A minibinder for a Vibrio outer membrane barrel

A glutamate sits on a strand beside a stretch of leucines and aromatic rings, a negative charge on a largely greasy surface. It belongs to our target, an outer membrane beta-barrel protein from Vibrio, and the site around it takes in several strands and a loop carrying two phenylalanines and another glutamate. Every structure and every effect on binding here is a computed estimate, plausible perhaps, but never measured.

The target sequence, which may be one domain of the protein, is: MNKFKYLTPLLLFFPSFSQASFLVGASIGEQYVDSNNKHIKEKDKISYSGTIGYEFSKYFAIYGELASLGSISIPNQNHYDIKSIGAAVSPQLPLGNIWFFEDNTVYAKLGYHKWDMDINQTKHIYDEDIYWSVGWRSILVGSLYSDLEFSEYKIEKKDYSSLDLSIRELSFGLTYKF

We start from this 70-residue helical minibinder: SKEEIEELKKIHKDNIKEAQATYGEIEEEKKKAGGEERKKLEEYQTEVKVILVLNFAGLAYLYFHELINQ

Computed backbone of the complex, before any changes:
């Protein structure tokens, strides 16, 4: 009886590490708040993020992310600055060359983030939730890539439902592959 | 205003069209060039691609802005 017959399917999920790359990126975007509380409004719609990642193959990567998701205002003119730290898994689909764009990849991210709201610079509330993204990456020059990415960050305080909202974002970024 | 947004979209679309044409012209010149001249053409073509990417990003932002605000 040969036990190693059952290991072959698992090897199909572990791609060659000779294709592996470290990724470092930065992005800027515009955010939109989606909430059931109609009194919540965007105040600073500009978002920024920094990412690190490890691309195991052209089909799979993982990412760590730090983000400033802009700011909102809530009744009584409270000002909330929103920051996030997260990690995600990223299935990828390489598409080759499309028009004048070379080495194209479409990707998704599915992950968790820990968010923090700074209320009038005096008080912090925080919790964790999911986020997801879909994006398009194409080579600019050498190891430098550009990204166009749409994301949704869930922000729910588990014991404070009036702050249940989502941040939706379209961002443009640059990613360097080592 | 919506009229200003449509004018900006047209500017980005026109820039994309011009950059695509310039990209193609540089590609043909690269086939005739070698050595250092080819390297300089490749650098210029990269600059044209950056212009293409920025205008696509700008166009995407304009459509996103309309979608979210309507």
């Amino acid at each position: 009886m040969n036990k190693f017959k059952y290991l072959t399917p698992l090897l199909l999920f572990f791609p060659s590490f000779s294709q592996a790359s470290f990724l470092v990126g930065a992005s800027i975007g515009e955010q939109y708040v989606d909430s059931n509380n109609k009194h919540i409004k965007e105040k600073d719609k500009i978002s920024y993020s920094g990412t690190i990642g490890y691309e195991f193959s052209k089909y799979f990567a993982i990412y760590g992310e730090l983000a400033s998701l802009g700011s909102i205002s809530i009744p009584n003119q409270n000002h909330y600055d929103i920051k996030s730290i997260g990690a995600a898994v990223s299935p990828q689909l390489p598409l080759g060359n499309i028009w004048f764009f070379e080495d194209n990849t479409v990707y998704a991210k599915l992950g968790y983030h820990k968010w923090d709201m700074d209320i009038n610079q005096t008080k912090h509330i925080y919790d964790e939730d999911i986020y997801w993204s879909v994006g398009w990456r194409s080579i600019l020059v050498g190891s430098l890539y550009s990204d166009l990415e749409f994301s949704e960050y869930k922000i729910e305080k588990k014991d404070y439902s009036s702050l249940d909202l989502s941040i939706r974002e379209l961002s443009f970024g640059l990613t360097y592959k080592f | 205003s919506k009229e200003e947004i449509e004018e900006l979209k047209k500017i980005h679309k026109d820039n994309i069209k011009e950059a695509q044409a310039t990209y193609g012209e540089i590609e043909e010149e690269k086939k005739k060039a070698g050595g250092e001249e080819r390297k300089k053409l490749e650098e210029y073509q990269t600059e044209v691609k950056v212009i293409l990417v920025l205008n696509f990003a700008g166009l995407a932002y304009l459509y996103f802005h309309e979608l979210i605000n309507q």

The calculation cannot place this starting binder on the target with confidence. We make substitutions in the binder and compare each result with the working design, the best we have so far.

We begin on the binder's first helix with Q20F. Without a reliable pose, we cannot say what Gln20 touches. The substitution is expected to reduce affinity. The binder still finds no definite position, so there are no contacts to explain the result, and we keep the starting sequence.

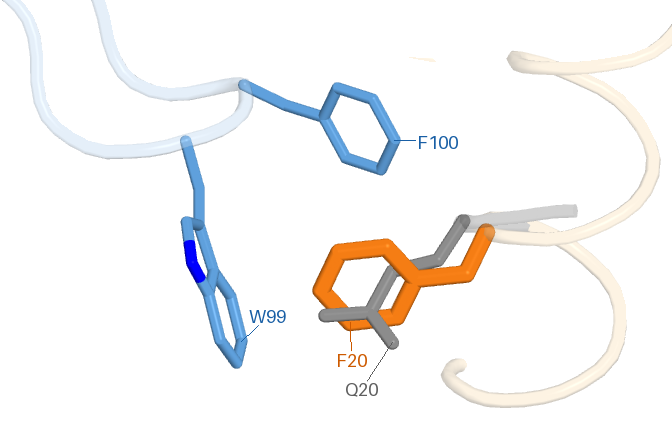
Q20F near the target's Trp99 and Phe100, with the old side chain in gray, the new one in orange and target residues in blue, as in all the close-ups. The close-ups each come from a single predicted structure, whose polar contacts are dashed; the discussion ignores those that don't recur across predictions.

On the second helix, L54V/F56E shortens a leucine and trades an aromatic ring for an acid. Neither original residue has known partners at this point. The calculation disfavors the pair, and the placement remains uncertain. Giving up hydrophobic surface could be costly against so greasy a site, but that is only a guess.

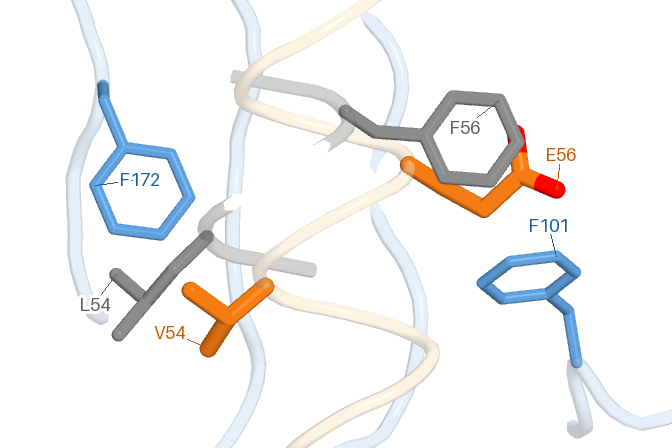
L54V/F56E with the target's Phe101 and Phe172.

Staying on the second helix, as we do from here unless I say otherwise, A57I/H65R replaces an alanine and a histidine whose contacts are likewise unknown. This design is expected to enhance affinity, and we now have a confident pose. The binder's Ile57 packs against the target's Trp136 and Phe172, while its Arg65 lies against the strand glutamate, Glu30, and forms a salt bridge with it. A larger hydrophobic group meets aromatic rings, and a long positive side chain meets an acid. Both make chemical sense, though we cannot divide the credit. This becomes the working design.

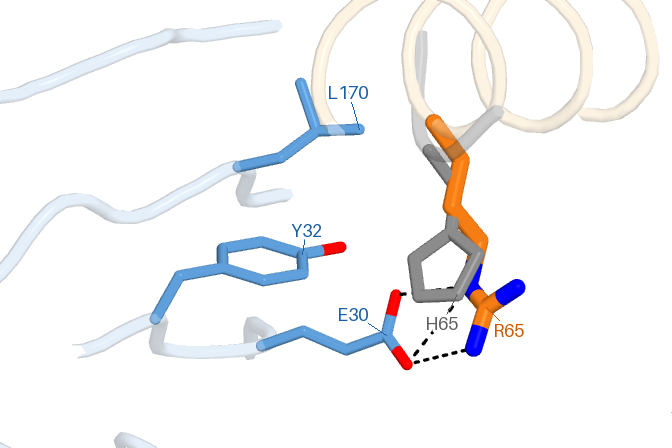
H65R with the target's Glu30, Tyr32 and Leu170, the old binder laid onto the new pose.

Now consider V50A/L54M. The binder's Val50 rests on the target's Leu140, and its Leu54 touches both Leu140 and Phe172. The calculation strongly disfavors this design, and the confident pose is gone. Alanine has less reach than valine, and methionine is more flexible than leucine, so either could loosen the packing around Leu140.

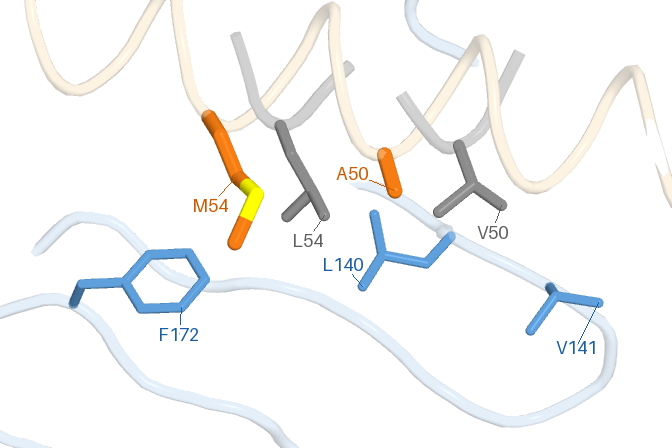
V50A/L54M with the target's Leu140, Val141 and Phe172.

Y61A removes a ring with several jobs. The binder's Tyr61 packs against the target's Glu30, Leu148, Leu170 and Ser171, and it hydrogen bonds to Glu30 and to the backbone of Leu170. Affinity is expected to fall. The binder can no longer be placed reliably, and because this substitution comes alone, we can attribute that to position 61. Tyrosine probably suits this mixed surface because its ring covers the leucines while its hydroxyl serves polar partners. Alanine offers neither.

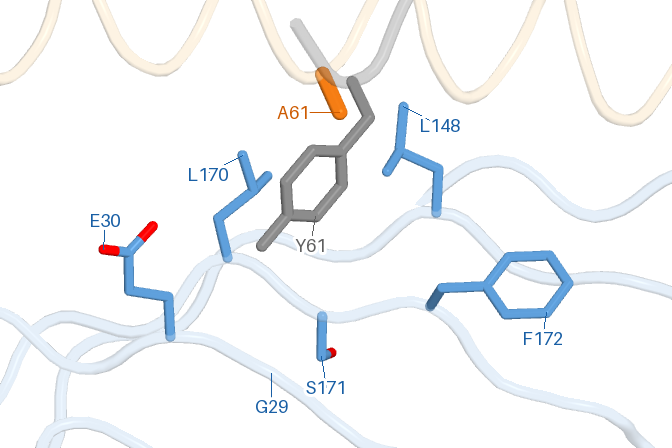
Y61A with the target's Gly29, Glu30, Leu148, Leu170, Ser171 and Phe172.

With V53F/R65L, we change a valine that touches the target's Phe101 and Leu140, along with the arginine paired with Glu30. A large reduction in affinity is expected, and no convincing pose emerges. Leucine cannot form the salt bridge, and a rigid phenyl ring may fit poorly where the valine sat. The pairing leaves both explanations open.

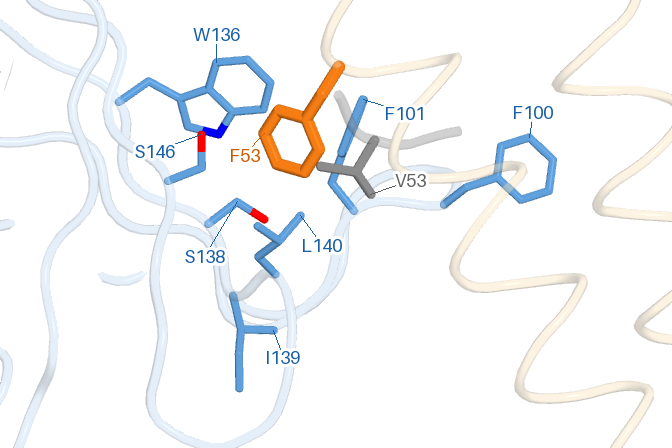
V53F with the target's Phe100, Phe101, Trp136, Ser138, Ile139, Leu140 and Ser146.

Next is L54W/I68K. Leu54, as we saw, contacts the target's Leu140 and Phe172, while the binder's Ile68 sits against Tyr32, Phe150 and Leu170. This pair is disfavored by the calculation, which loses track of where the binder belongs. Tryptophan may be too bulky for its place, and lysine brings a charge to a hydrophobic patch.

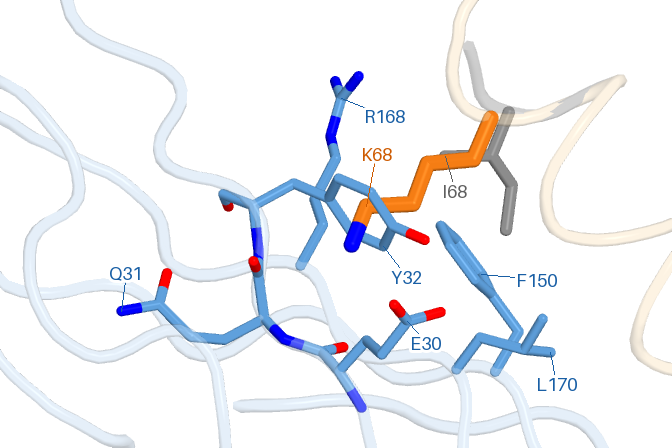
I68K with the target's Glu30, Gln31, Tyr32, Phe150, Arg168 and Leu170, the variant laid onto the earlier design's pose.

V50A/R65M returns to the valine on the target's Leu140 and the arginine on its Glu30. The design is expected to reduce affinity sharply, and its pose is unresolved. Methionine keeps much of arginine's length but none of its charge, which fits the idea that the salt bridge matters. However, V50A also appeared in an earlier strongly disfavored design and could account for much of the loss.

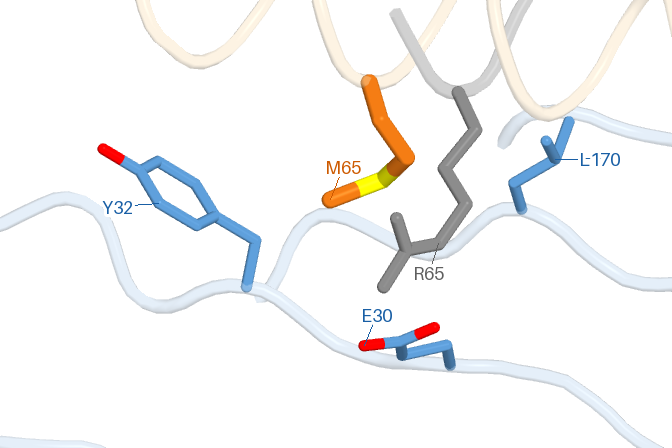
R65M with the target's Glu30, Tyr32 and Leu170.

L52K puts a charge in place of a leucine that leans on Phe100, in the target's loop. Predicted affinity is essentially unchanged. Lys52 still packs against Phe100, and that ring gains a contact with the binder's Val53 while losing one with Gln20. Presumably the carbon chain of lysine can stand in for leucine here. With nothing clearly gained, the working design keeps Leu52.

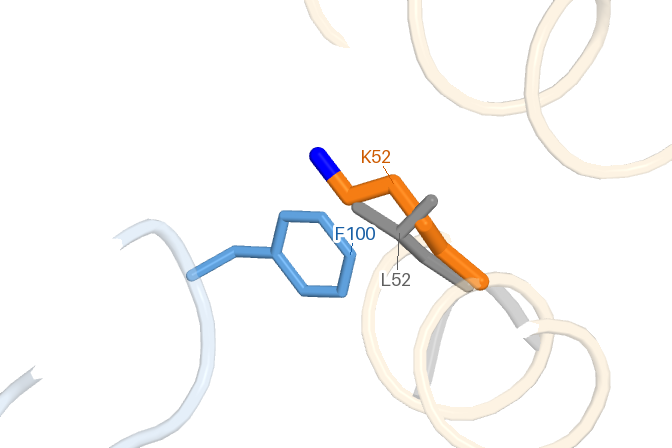
L52K with the target's Phe100.

In Y61N/I68F, we alter both the tyrosine that bonds to the target's Glu30 and the isoleucine against Tyr32, Phe150 and Leu170. The calculation comes out heavily against it and offers no dependable pose. Asparagine can form hydrogen bonds, but like alanine it lacks tyrosine's reach and broad ring. Phenylalanine may also be the wrong shape at 68, though we cannot separate the two effects.

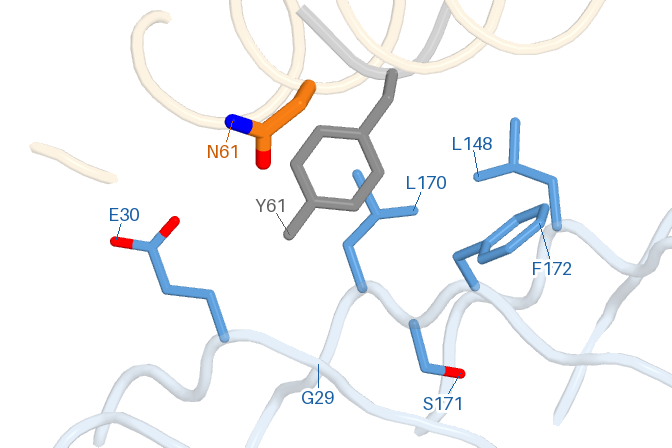
Y61N with the target's Gly29, Glu30, Leu148, Leu170, Ser171 and Phe172.

F64L replaces a ring that lies on the target's Leu148 and Leu170. This substitution is favored by the calculation. Leu64 touches the same two leucines, so the contacts alone do not explain the gain. Perhaps the smaller, branched side chain settles against them more easily. We carry Leu64 into the working design, alongside Ile57 and Arg65.

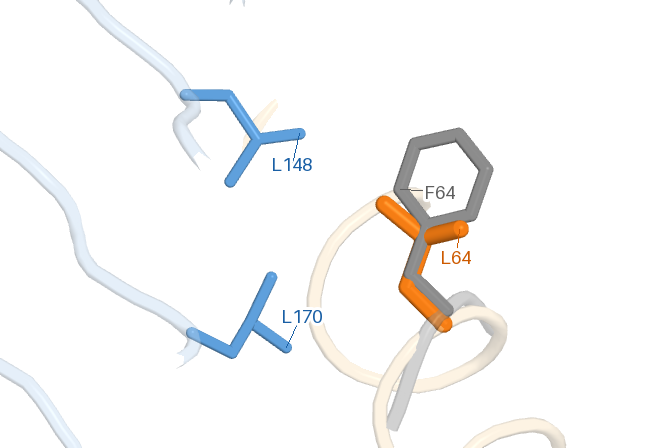
F64L with the target's Leu148 and Leu170.

Y23H/L54F involves both helices. Tyr23, on the first, has no persistent contact with the target, and in the current working design Leu54 touches only Leu140. Affinity is expected to drop substantially. Yet His23 now reaches the target's Phe100, and Phe54 packs against both Leu140 and Phe172. So added contacts need not improve a design, and these do not explain the loss. Every replacement for Leu54 so far has been part of a disfavored pair, which hints at a preference for leucine's shape without establishing it.

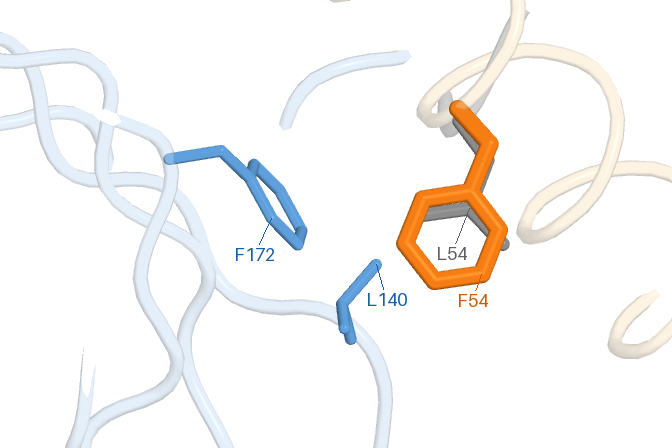
L54F with the target's Leu140 and Phe172.

We turn to V53K/F56Y. The binder's Val53 touches the target's Phe101 and Leu140, and its Phe56 also rests on Phe101. This design is expected to enhance affinity greatly. Lys53 packs along Phe100, Phe101 and Leu140, forms a salt bridge with the loop's Glu102, and hydrogen bonds to the backbone of Ile139 and Leu140. Tyr56 contacts both loop phenylalanines. Elsewhere, the binder's Val50 picks up the target's Val141, and Ile57 picks up Phe101.

Lysine seems well suited to this spot, since its carbon chain can run past greasy side chains and deliver a charged tip to the acid and backbone oxygens beyond. Neither valine nor phenylalanine can do that. Tyr56 may contribute too, and we take both substitutions into the working design.

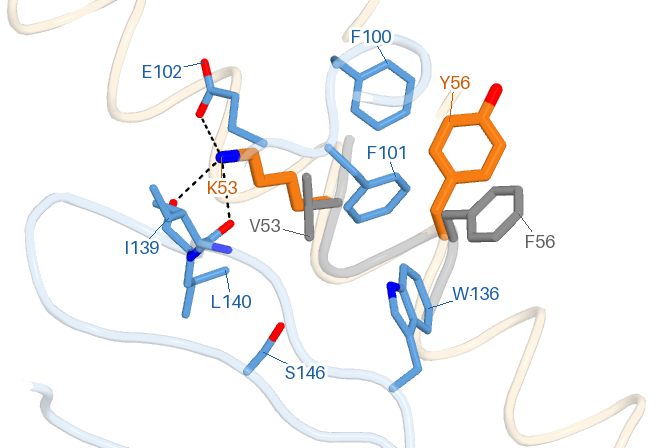
V53K/F56Y with the target's Phe100, Phe101, Glu102, Trp136, Ile139, Leu140 and Ser146.

V50F/K53F puts rings in place of the valine on the target's Leu140 and Val141 and of the lysine that links its loop and strand. The calculation disfavors this by a wide margin, and the binder has no trustworthy placement. Phenylalanine at 53 cannot supply the salt bridge or the backbone hydrogen bonds, and a ring at 50 may crowd the surface. Even on this greasy target, more hydrophobic bulk is no guarantee of a better prediction.

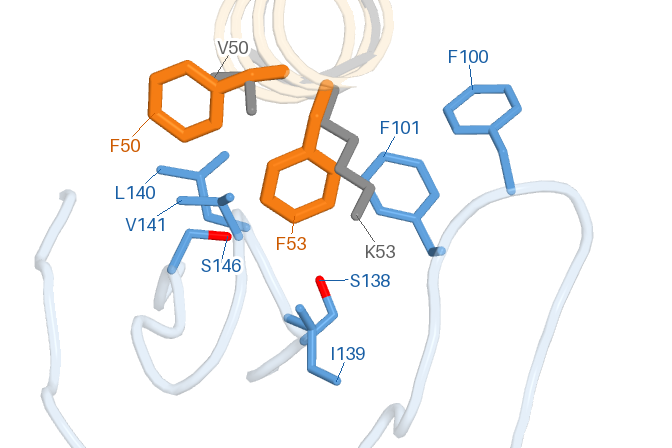
V50F/K53F with the target's Phe100, Phe101, Ser138, Ile139, Leu140, Val141 and Ser146, the variant laid onto the earlier design's pose.

N69D changes an asparagine near the binder's C-terminus that only grazes the target's Tyr32. The calculation is indifferent. Asp69 brushes the same ring just as lightly, probably too far out on the rim for its charge to matter, so we keep Asn69.

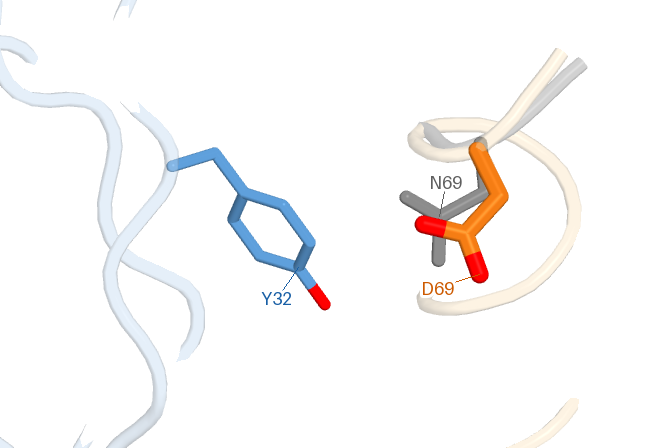
N69D with the target's Tyr32.

The best design overall is therefore the one carrying V53K/F56Y/A57I/F64L/H65R. The calculation favors it far above the start and places it on the target with confidence.

Its sequence is: SKEEIEELKKIHKDNIKEAQATYGEIEEEKKKAGGEERKKLEEYQTEVKVILKLNYIGLAYLYLRELINQ

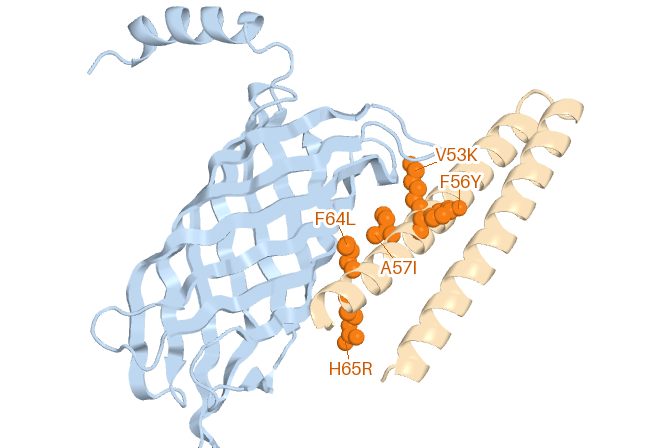
The final complex, with the target in pale blue, the binder in pale orange and the side chains that differ from the start as orange spheres.

So what does this target want? The predictions favor a helix with a hydrophobic face and positive charges placed to meet the target's glutamates. At the loop end, they favor Lys53, reaching Glu102 and the backbone of Ile139 and Leu140, with an aromatic residue at 56 against Phe100 and Phe101. The binder's Lys49 also pairs with Glu102, although we never varied it. Through the middle, they favor moderate, branched side chains: Val50 and Leu54 on the target's Leu140, and Ile57 against Phe101, Trp136 and Phe172. At the other end, Tyr61 and Arg65 engage Glu30, while Leu64 and Ile68 cover the patch around Leu170.

The predictions argue against stripping the ring from 61 and prefer leucine to phenylalanine at 64. Less certainly, because the evidence comes from paired substitutions, they discourage losing the positive charge at 53 or 65, putting an acid at 56, or shrinking, enlarging or otherwise reshaping the side chains at 50, 54 and 68. Positions 52 and 69 each accept the charged residue we tried, with little expected effect on affinity.